# A minibinder against an EthD domain-containing protein

The binder covers a mostly helical surface of an EthD domain-containing protein, along with adjoining loops and strands. Aromatic and aliphatic side chains lie there beside acidic residues and lysines.

Target sequence: MMKVYTLHKLKKGSTMEDYKKWSPEDQRVNHEHPLVKSFEVYEVIGADKNTLPEIPLGKDAPFDVIEITEVESWEDFVKLCKDDKLEEIEKTWTEKFLDEDSLVVIAVRKI

Starting binder, 94 residues: SELVARVLRLVRAALADPDAPPETVTGPRDDGDAVLRALDAAPDMRIVLRLVRKFPGQGVAVVPATLESRATGRRAWVRLVQDPDDVEVRVRPS

Folding the sequences together gives this model.
């Protein structure tokens, strides 16, 4: 069992408001897929390298969106990336919402 | 290569007809880079979007792209999937 974090900025010209209107369809399609054990999408509200308690949360985060996909294996995540059932939401995501140069994919396992 | 010629024909058909059905063609793994180079080089179209996702441990690459006709502005969606044995290219109107 592993989680895959997909982190990205929104494409220039798109907005978080537009992304939030679309994201429920993205989530529905992912939740219906048998290889997807869970799928969660988060708006990034800030980031800070400094944890001093008197300093407010920083607003210049390197990402706008974090998606967390839980799968049984990395191979299953790769199968999702190739799956025709996810093609339409992948197309919309890539064309409208993804800043391609910002994309980071991180696989994690619980210690 | 035969795969390159087939992909170009399918992309041109998808650019010409917004009702063209999705088509999938398969070829040798090593032809995948040639397909991408041919799409980039074709004078009648341009790549307006390309995302390269590589999974080196699995020997897999997934490359979705959007092509635009220079003459008409119509668009086609191409998804290239390369795995250890072959490469598969799916083409449809955008």
């Amino acid at each position: 069992m592993m989680k895959v974090y997909t982190l990205h900025k929104l494409k220039k010209g798109s907005t978080m408001e537009d992304y939030k209107k679309w994201s429920p369809e993205d989530q529905r399609v992912n939740h219906e897929h048998p290889l997807v054990k869970s799928f969660e999408v988060y708006e990034v509200i800030g980031a800070d390298k400094n944890t001093l308690p008197e300093i407010p949360l920083g607003k210049d985060a390197p990402f706008d969106v974090i998606e967390i996909t839980e799968v049984e294996s990395w191979e299953d995540f790769v199968k999702l990336c190739k799956d025709d059932k996810l093609e339409e939401i992948e197309k919309t995501w890539t064309e409208k919402f993804l800043d391609e140069d910002s994309l980071v994919v991180i696989a994690v396992r619980k210690i | 290569s035969e795969l390159v010629a087939r992909v170009l024909r399918l992309v041109r058909a998808a650019l010409a007809d917004p009702d063209a059905p999705p088509e999938t063609v398969t070829g040798p793994r090593d032809d995948g880079d040639a397909v991408l180079r041919a799409l980039d080089a074709a004078p009648d179209m341009r790549i307006v979007l390309r995302l390269v996702r590589k999974f080196p441990g699995q020997g897999v690459a997934v490359v979705p792209a959007t092509l635009e006709s220079r003459a008409t502005g119509r668009r086609a969606w191409v998804r290239l999937v390369q795995d250890p044995d072959d490469v598969e290219v799916r083409v449809r109107p955008s």

All structures and binding outcomes here are predicted, and none is measured. Each mutant is built on the template, the best design so far, and compared with it.

## The binder's sheet and its polar contacts

The first mutant combines L49->R and F55->D on strand 2. Binder L49 rests on target T94, and F55 on target W74, V78 and C81. My read of the prediction is probably a large loss in affinity. No reliable pose emerges. Putting charges at two packing sites is a plausible cause, though their effects cannot be separated.

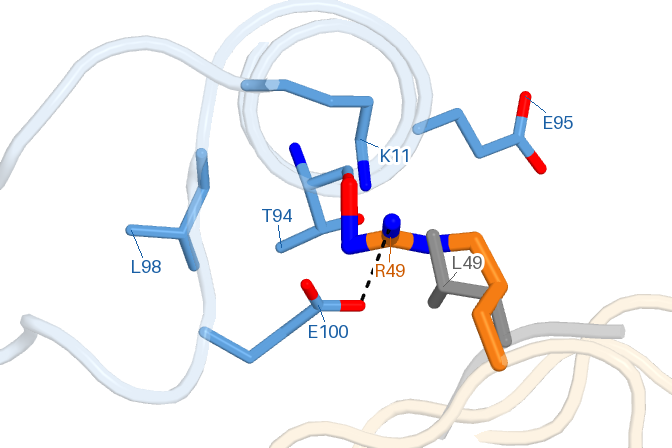
L49->R, with the old side chain gray, the new one orange, and target residues including K11, T94 and E100 blue. In every panel, a dashed line is a polar contact in that particular model; the text goes by what most predictions agree on, which may be fewer bonds.

Next come V62->H on strand 3 and R92->M on strand 5. V62 grazes target C81 and K82, while R92 forms a salt bridge with target E88. This variant gives a predicted affinity loss. H62 meets target C81 and hydrogen-bonds to target E90, and M92 lies against target E87. These contacts may not repay the missing charge pair.

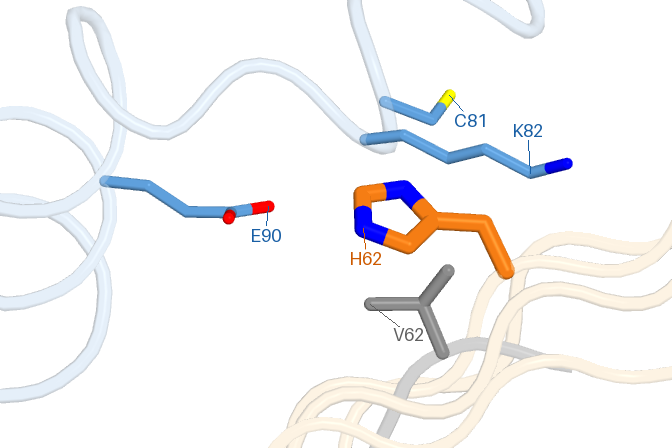
V62->H beside target C81, K82 and E90.

Q82->F on strand 4 accompanies S94->R at the binder's tail. Q82 has no stable partner, whereas S94 hydrogen-bonds to target K91 and E95. Modelled binding strength seems far lower than the template's. The complex has no dependable pose, so contacts offer no explanation, although arginine might repel target K91.

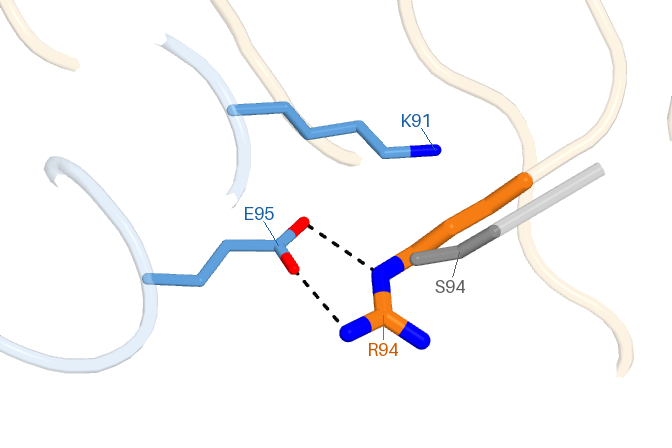
S94->R beside target K91 and E95.

L49->R now pairs with V81->F on strand 4. The old residues touch target T94 and K82, respectively. This form is predicted to grip much less tightly. F81 keeps its target K82 contact. R49 bonds to the backbone of target T94 and pairs with target E100, but also sits near the positive target K11. That repulsion, or the bulk of F81, may outweigh the new bonds.

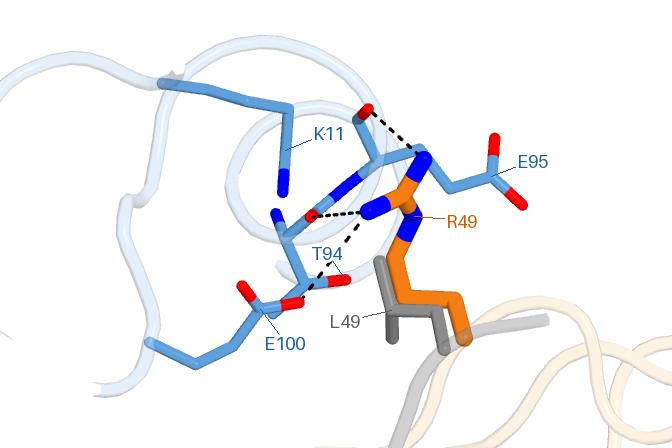
L49->R among target K11, T94, E95 and E100.

D40->E changes a helix 2 residue with no lasting target contact, and R92->L changes the partner of target E88. Computed against the template, the outcome is negative for binding. E40 stays unengaged, L92 leans on target E87, and binder W77 loses its hydrogen bond to that glutamate. As with methionine, nonpolar contact seems a poor substitute for the salt bridge.

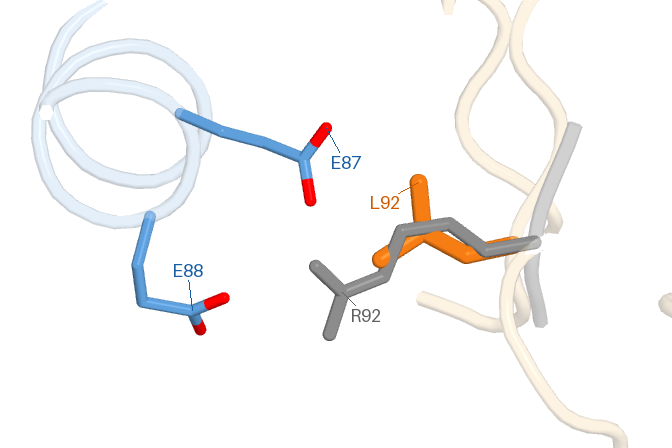
R92->L beside target E87 and E88.

## Strand 2 and its surroundings

F55->L and V81->I alter the ring lying on target W74, V78 and C81 and the valine against target K82. I read the prediction as a probable large drop in affinity. L55 contacts target W74, F77 and V105, while I81 touches target C81 and K82. This aromatic patch may prefer a broad ring, but the isoleucine could also contribute.

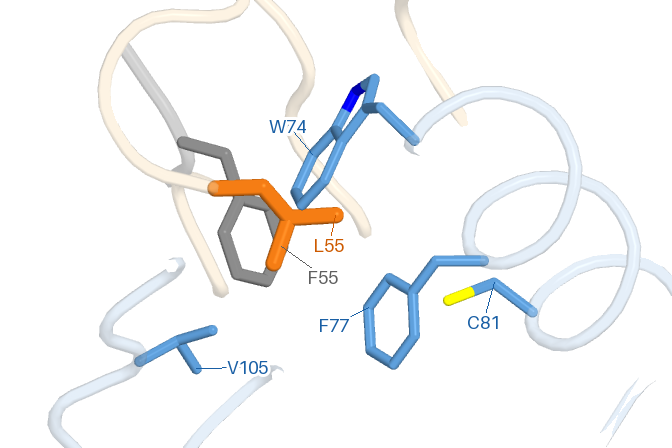
F55->L near target W74, F77, C81 and V105, with the old binder laid onto the new pose.

R53->L on strand 2 comes with S94->A. R53 skims target F77, C81, W93, L103 and V105, and S94 bonds to target K91 and E95. The predicted result is a large affinity loss. L53 settles on target L103, A94 keeps only glancing contact, and binder W77 loses its bond to target E87 and its packing on target E95. The missing polar bonds are a likely cost.

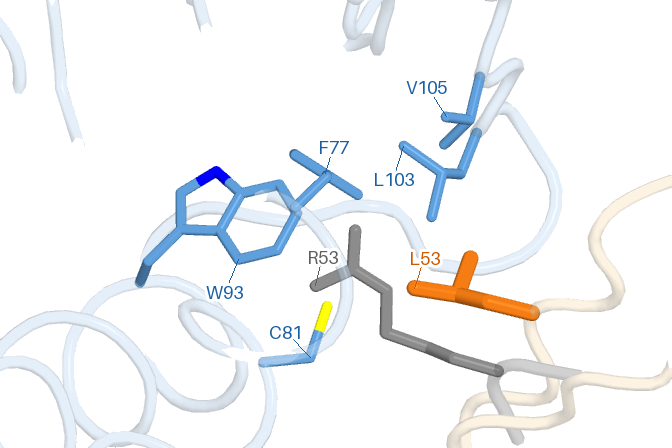
R53->L among target F77, C81, W93, L103 and V105.

L51->M alone changes a strand 2 leucine seated on target L98 and L103. Predicted binding strength appears lower than the template's. M51 keeps both partners and adds target W93 and E100, so the contacts do not explain the decline.

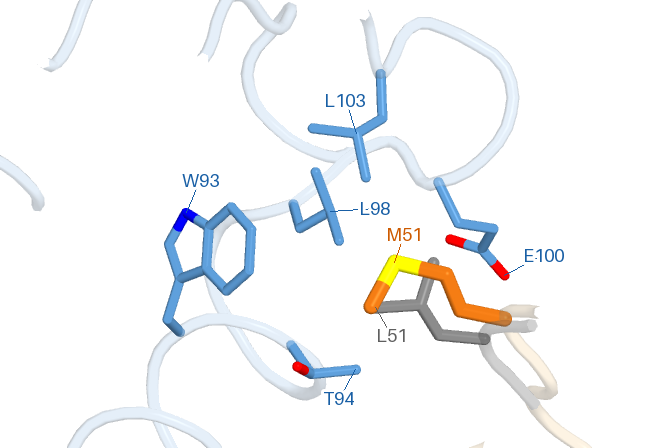
L51->M near target W93, L98, E100 and L103.

L49->A shortens the side chain on target T94. This form is expected to grip about as tightly as the template, and it is not carried forward. A49 touches target E95 and binder L51 reaches target W93, while binder R90 loses its salt bridge to target D84, among other shifts. Leucine's bulk seems dispensable here.

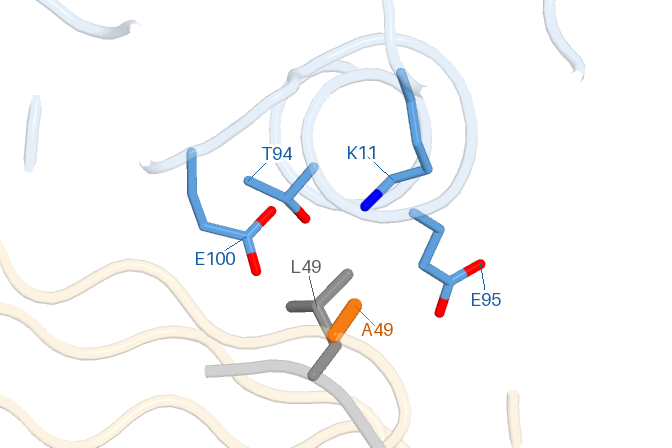
L49->A near target K11, T94, E95 and E100.

F55->Y adds a hydroxyl to the ring on target W74, V78 and C81. With it, R79->M on strand 4 replaces an arginine that bonds to the backbone of target K82 and pairs with target D84. The computed outcome is strongly negative for binding, with no trustworthy pose. Methionine cannot reproduce those polar links, and the hydroxyl may be costly to bury, so either could be responsible.

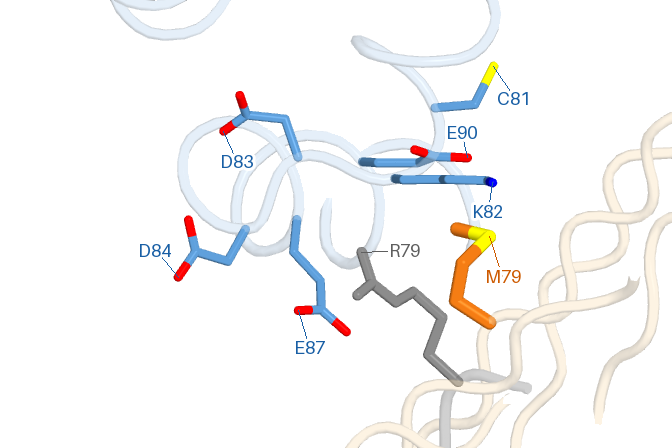
R79->M with target residues including K82, D84 and E87.

Q58->I replaces a loop residue that hydrogen-bonds to target W74 and lies against target W74 and V78. My read of the model is a probable loss in affinity. I58 retains only the packing on target W74, and binder W77 loses its bond to target E87. Glutamine's amide seems to supply something a nonpolar side chain cannot.

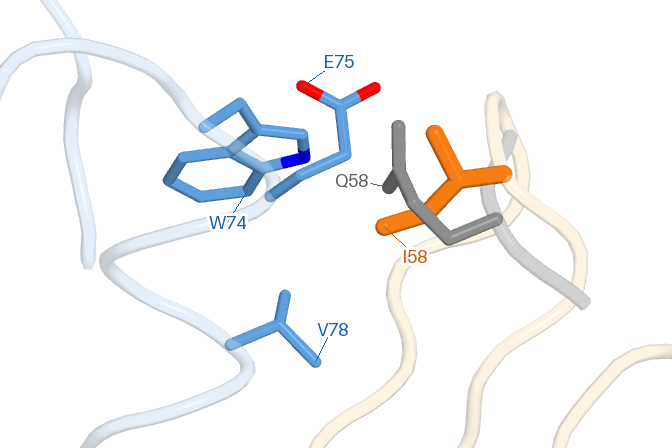
Q58->I beside target W74, E75 and V78.

L49->A returns with K54->R, also on strand 2. L49 touches target T94, and K54 has no consistent partner. This variant gives a predicted affinity gain, and both replacements enter the template. A49 contacts target T94 and E95, binder R50 gains a salt bridge to target E100, and binder L51 reaches target W93. Since L49->A alone is neutral, K54->R appears to matter in this pairing, perhaps indirectly, as R54 makes no steady target contact.

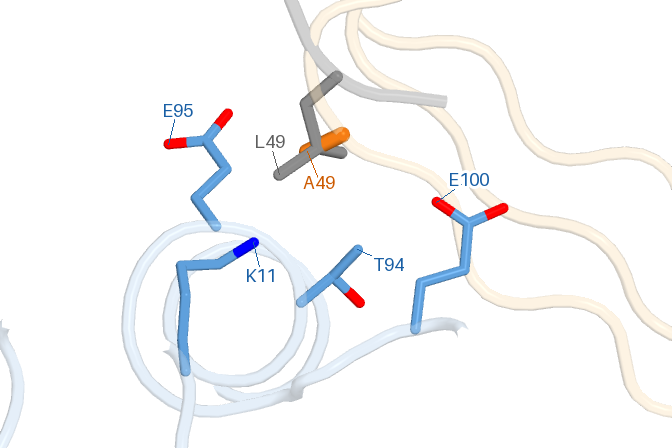
L49->A among target K11, T94, E95 and E100.

F55->K replaces a ring that, in the new template, lies on target W74, F77, V105 and A107. Modelled binding strength looks far below the template's, and no convincing pose is found. This replacement isolates position 55 and suggests that the hydrophobic patch poorly tolerates a charge in place of the ring.

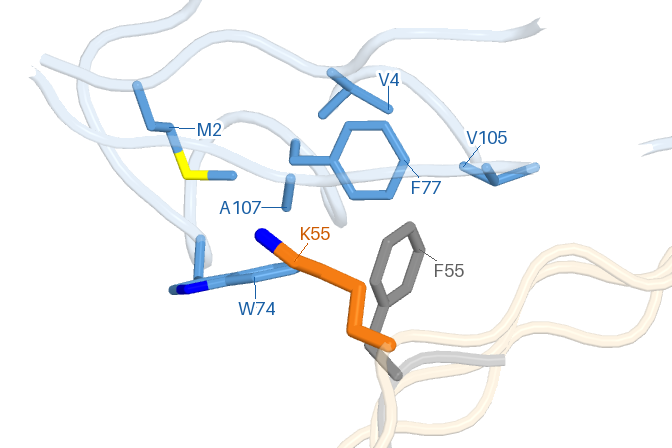
F55->K near target W74, F77, V105 and A107, with the variant laid onto the earlier design's pose.

L51->I is paired with D86->W on strand 5. L51 sits on target W93, L98 and L103, and D86 brushes target K82. This form is predicted to hold the target far less tightly. I51 trades target L103 for T94, W86 finds no stable partner, and binder R50 loses its salt bridge to target E100. Isoleucine's branching near the backbone may unsettle strand 2, though the tryptophan could share the blame.

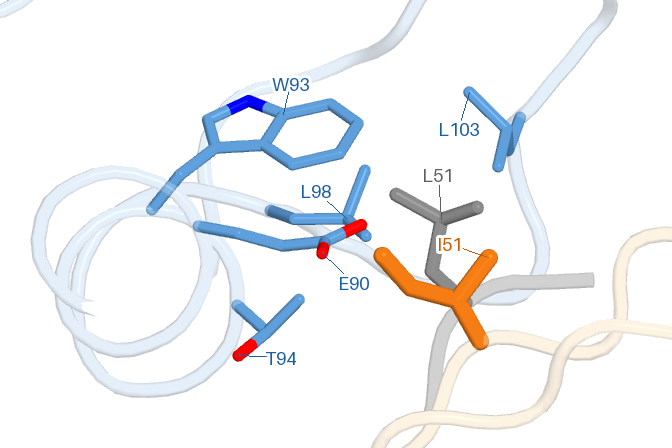
L51->I near target W93, T94, L98 and L103.

## Across the sheet and helix 2

P64->L on strand 3 comes with D86->E. P64 rests on target E90, and D86 lightly touches target K82. Computed against the template, the outcome is positive for binding, and both replacements are kept. Each new residue has the same partner as before, while binder R50 exchanges packing on target E100 for a backbone hydrogen bond. Removing proline may regularize the strand, but neither replacement is tested alone.

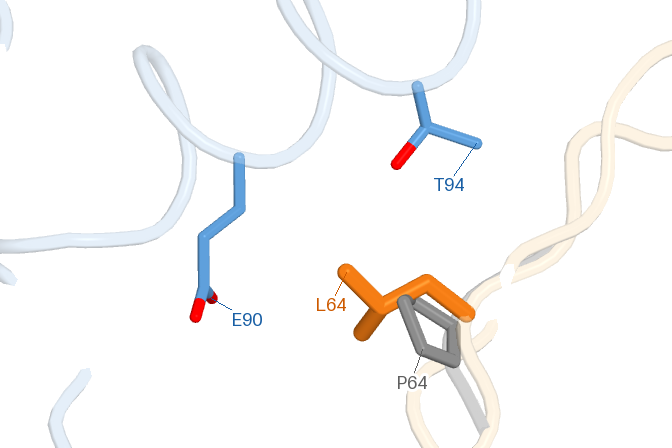
P64->L beside target E90 and T94.

D33->E lengthens a helix 2 residue with no regular target contact. I read the prediction as probably no real difference in affinity, and the template stays. E33 is also unengaged, as fits a conservative change away from the interface.

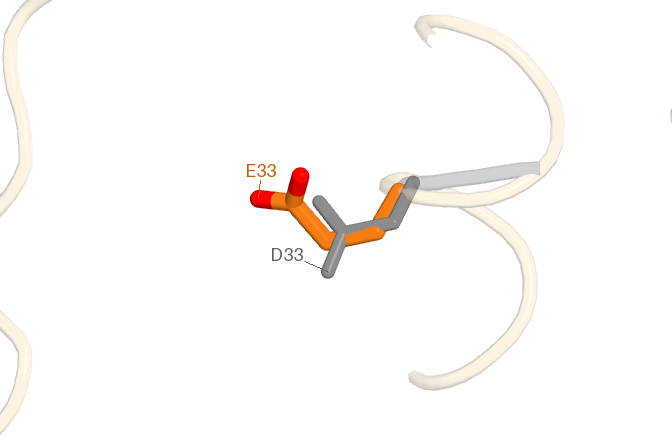
D33->E, with no target residue close enough to draw.

V52->G on strand 2 joins R92->A. V52 only grazes target L103, while R92 now forms salt bridges with target E87 and E88. The variant gives a large predicted affinity loss. G52 remains marginal to the interface, and A92 scarcely reaches target E87. The lost charge pairs probably hurt, and glycine may also loosen the strand.

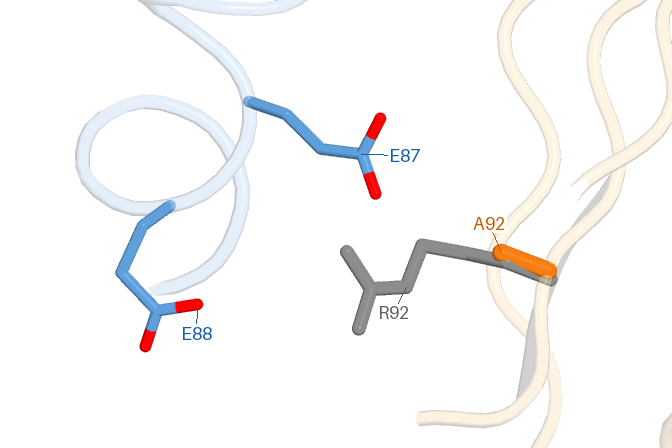
R92->A beside target E87 and E88.

L51->M is tried on the current template, where L51 contacts target W93 and L98. This form is predicted to grip more tightly and becomes the template. M51 keeps those partners and adds target L103. Binder R53 gains a hydrogen bond to target T6, and binder W77 reaches target E90. The same replacement fares worse on the starting design, so the intervening changes may let flexible methionine fit better.

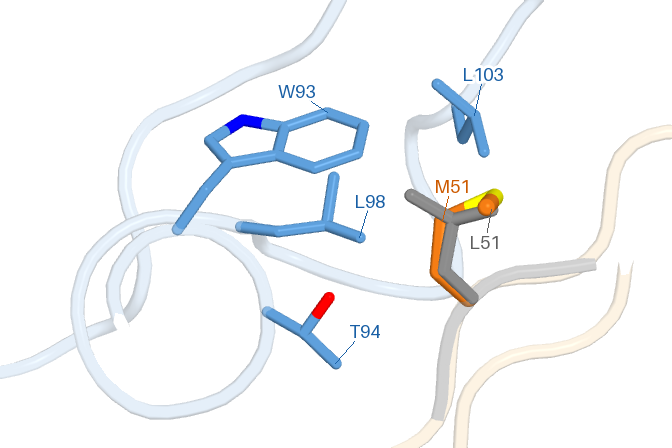
L51->M among target W93, T94, L98 and L103.

## The whole interface

The best design carries L49->A, L51->M, K54->R, P64->L and D86->E. It is predicted to bind far better than the start, with a confidently modelled interface.

Final binder: SELVARVLRLVRAALADPDAPPETVTGPRDDGDAVLRALDAAPDMRIVARMVRRFPGQGVAVVLATLESRATGRRAWVRLVQDPDEVEVRVRPS

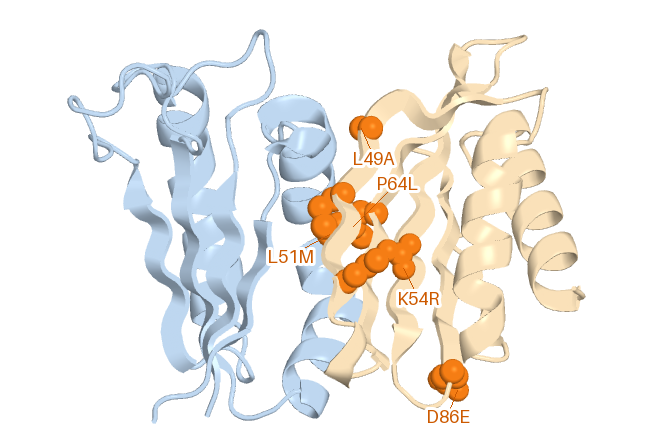
The final complex, with the target pale blue, the binder pale orange, and side chains that differ from the start as orange spheres.

The predictions favor nonpolar contacts along binder strand 2. Phenylalanine at 55 covers target W74, F77, V105 and A107, and alanine suffices at 49. Methionine at 51 spans target W93, L98 and L103, though its advantage appears only with the other retained replacements present. Binder V60, V62, W77 and V81 extend the packing along the target's helical face.

Around these, the models favor matched polar side chains: glutamine at 58 for target W74, serine at 94 for target K91, and arginine at 50 and 53 for target E100 and T6. Arginines at 79, 90 and 92 meet the acidic target D84, E87 and E88. Much of this rests on paired replacements or on contacts alone.

The clearest thing to avoid is a charge at binder position 55. With less certainty, the predictions also disfavor arginine at 49, larger side chains at 81, glycine at 52, and nonpolar substitutes for the arginines at 79 and 92.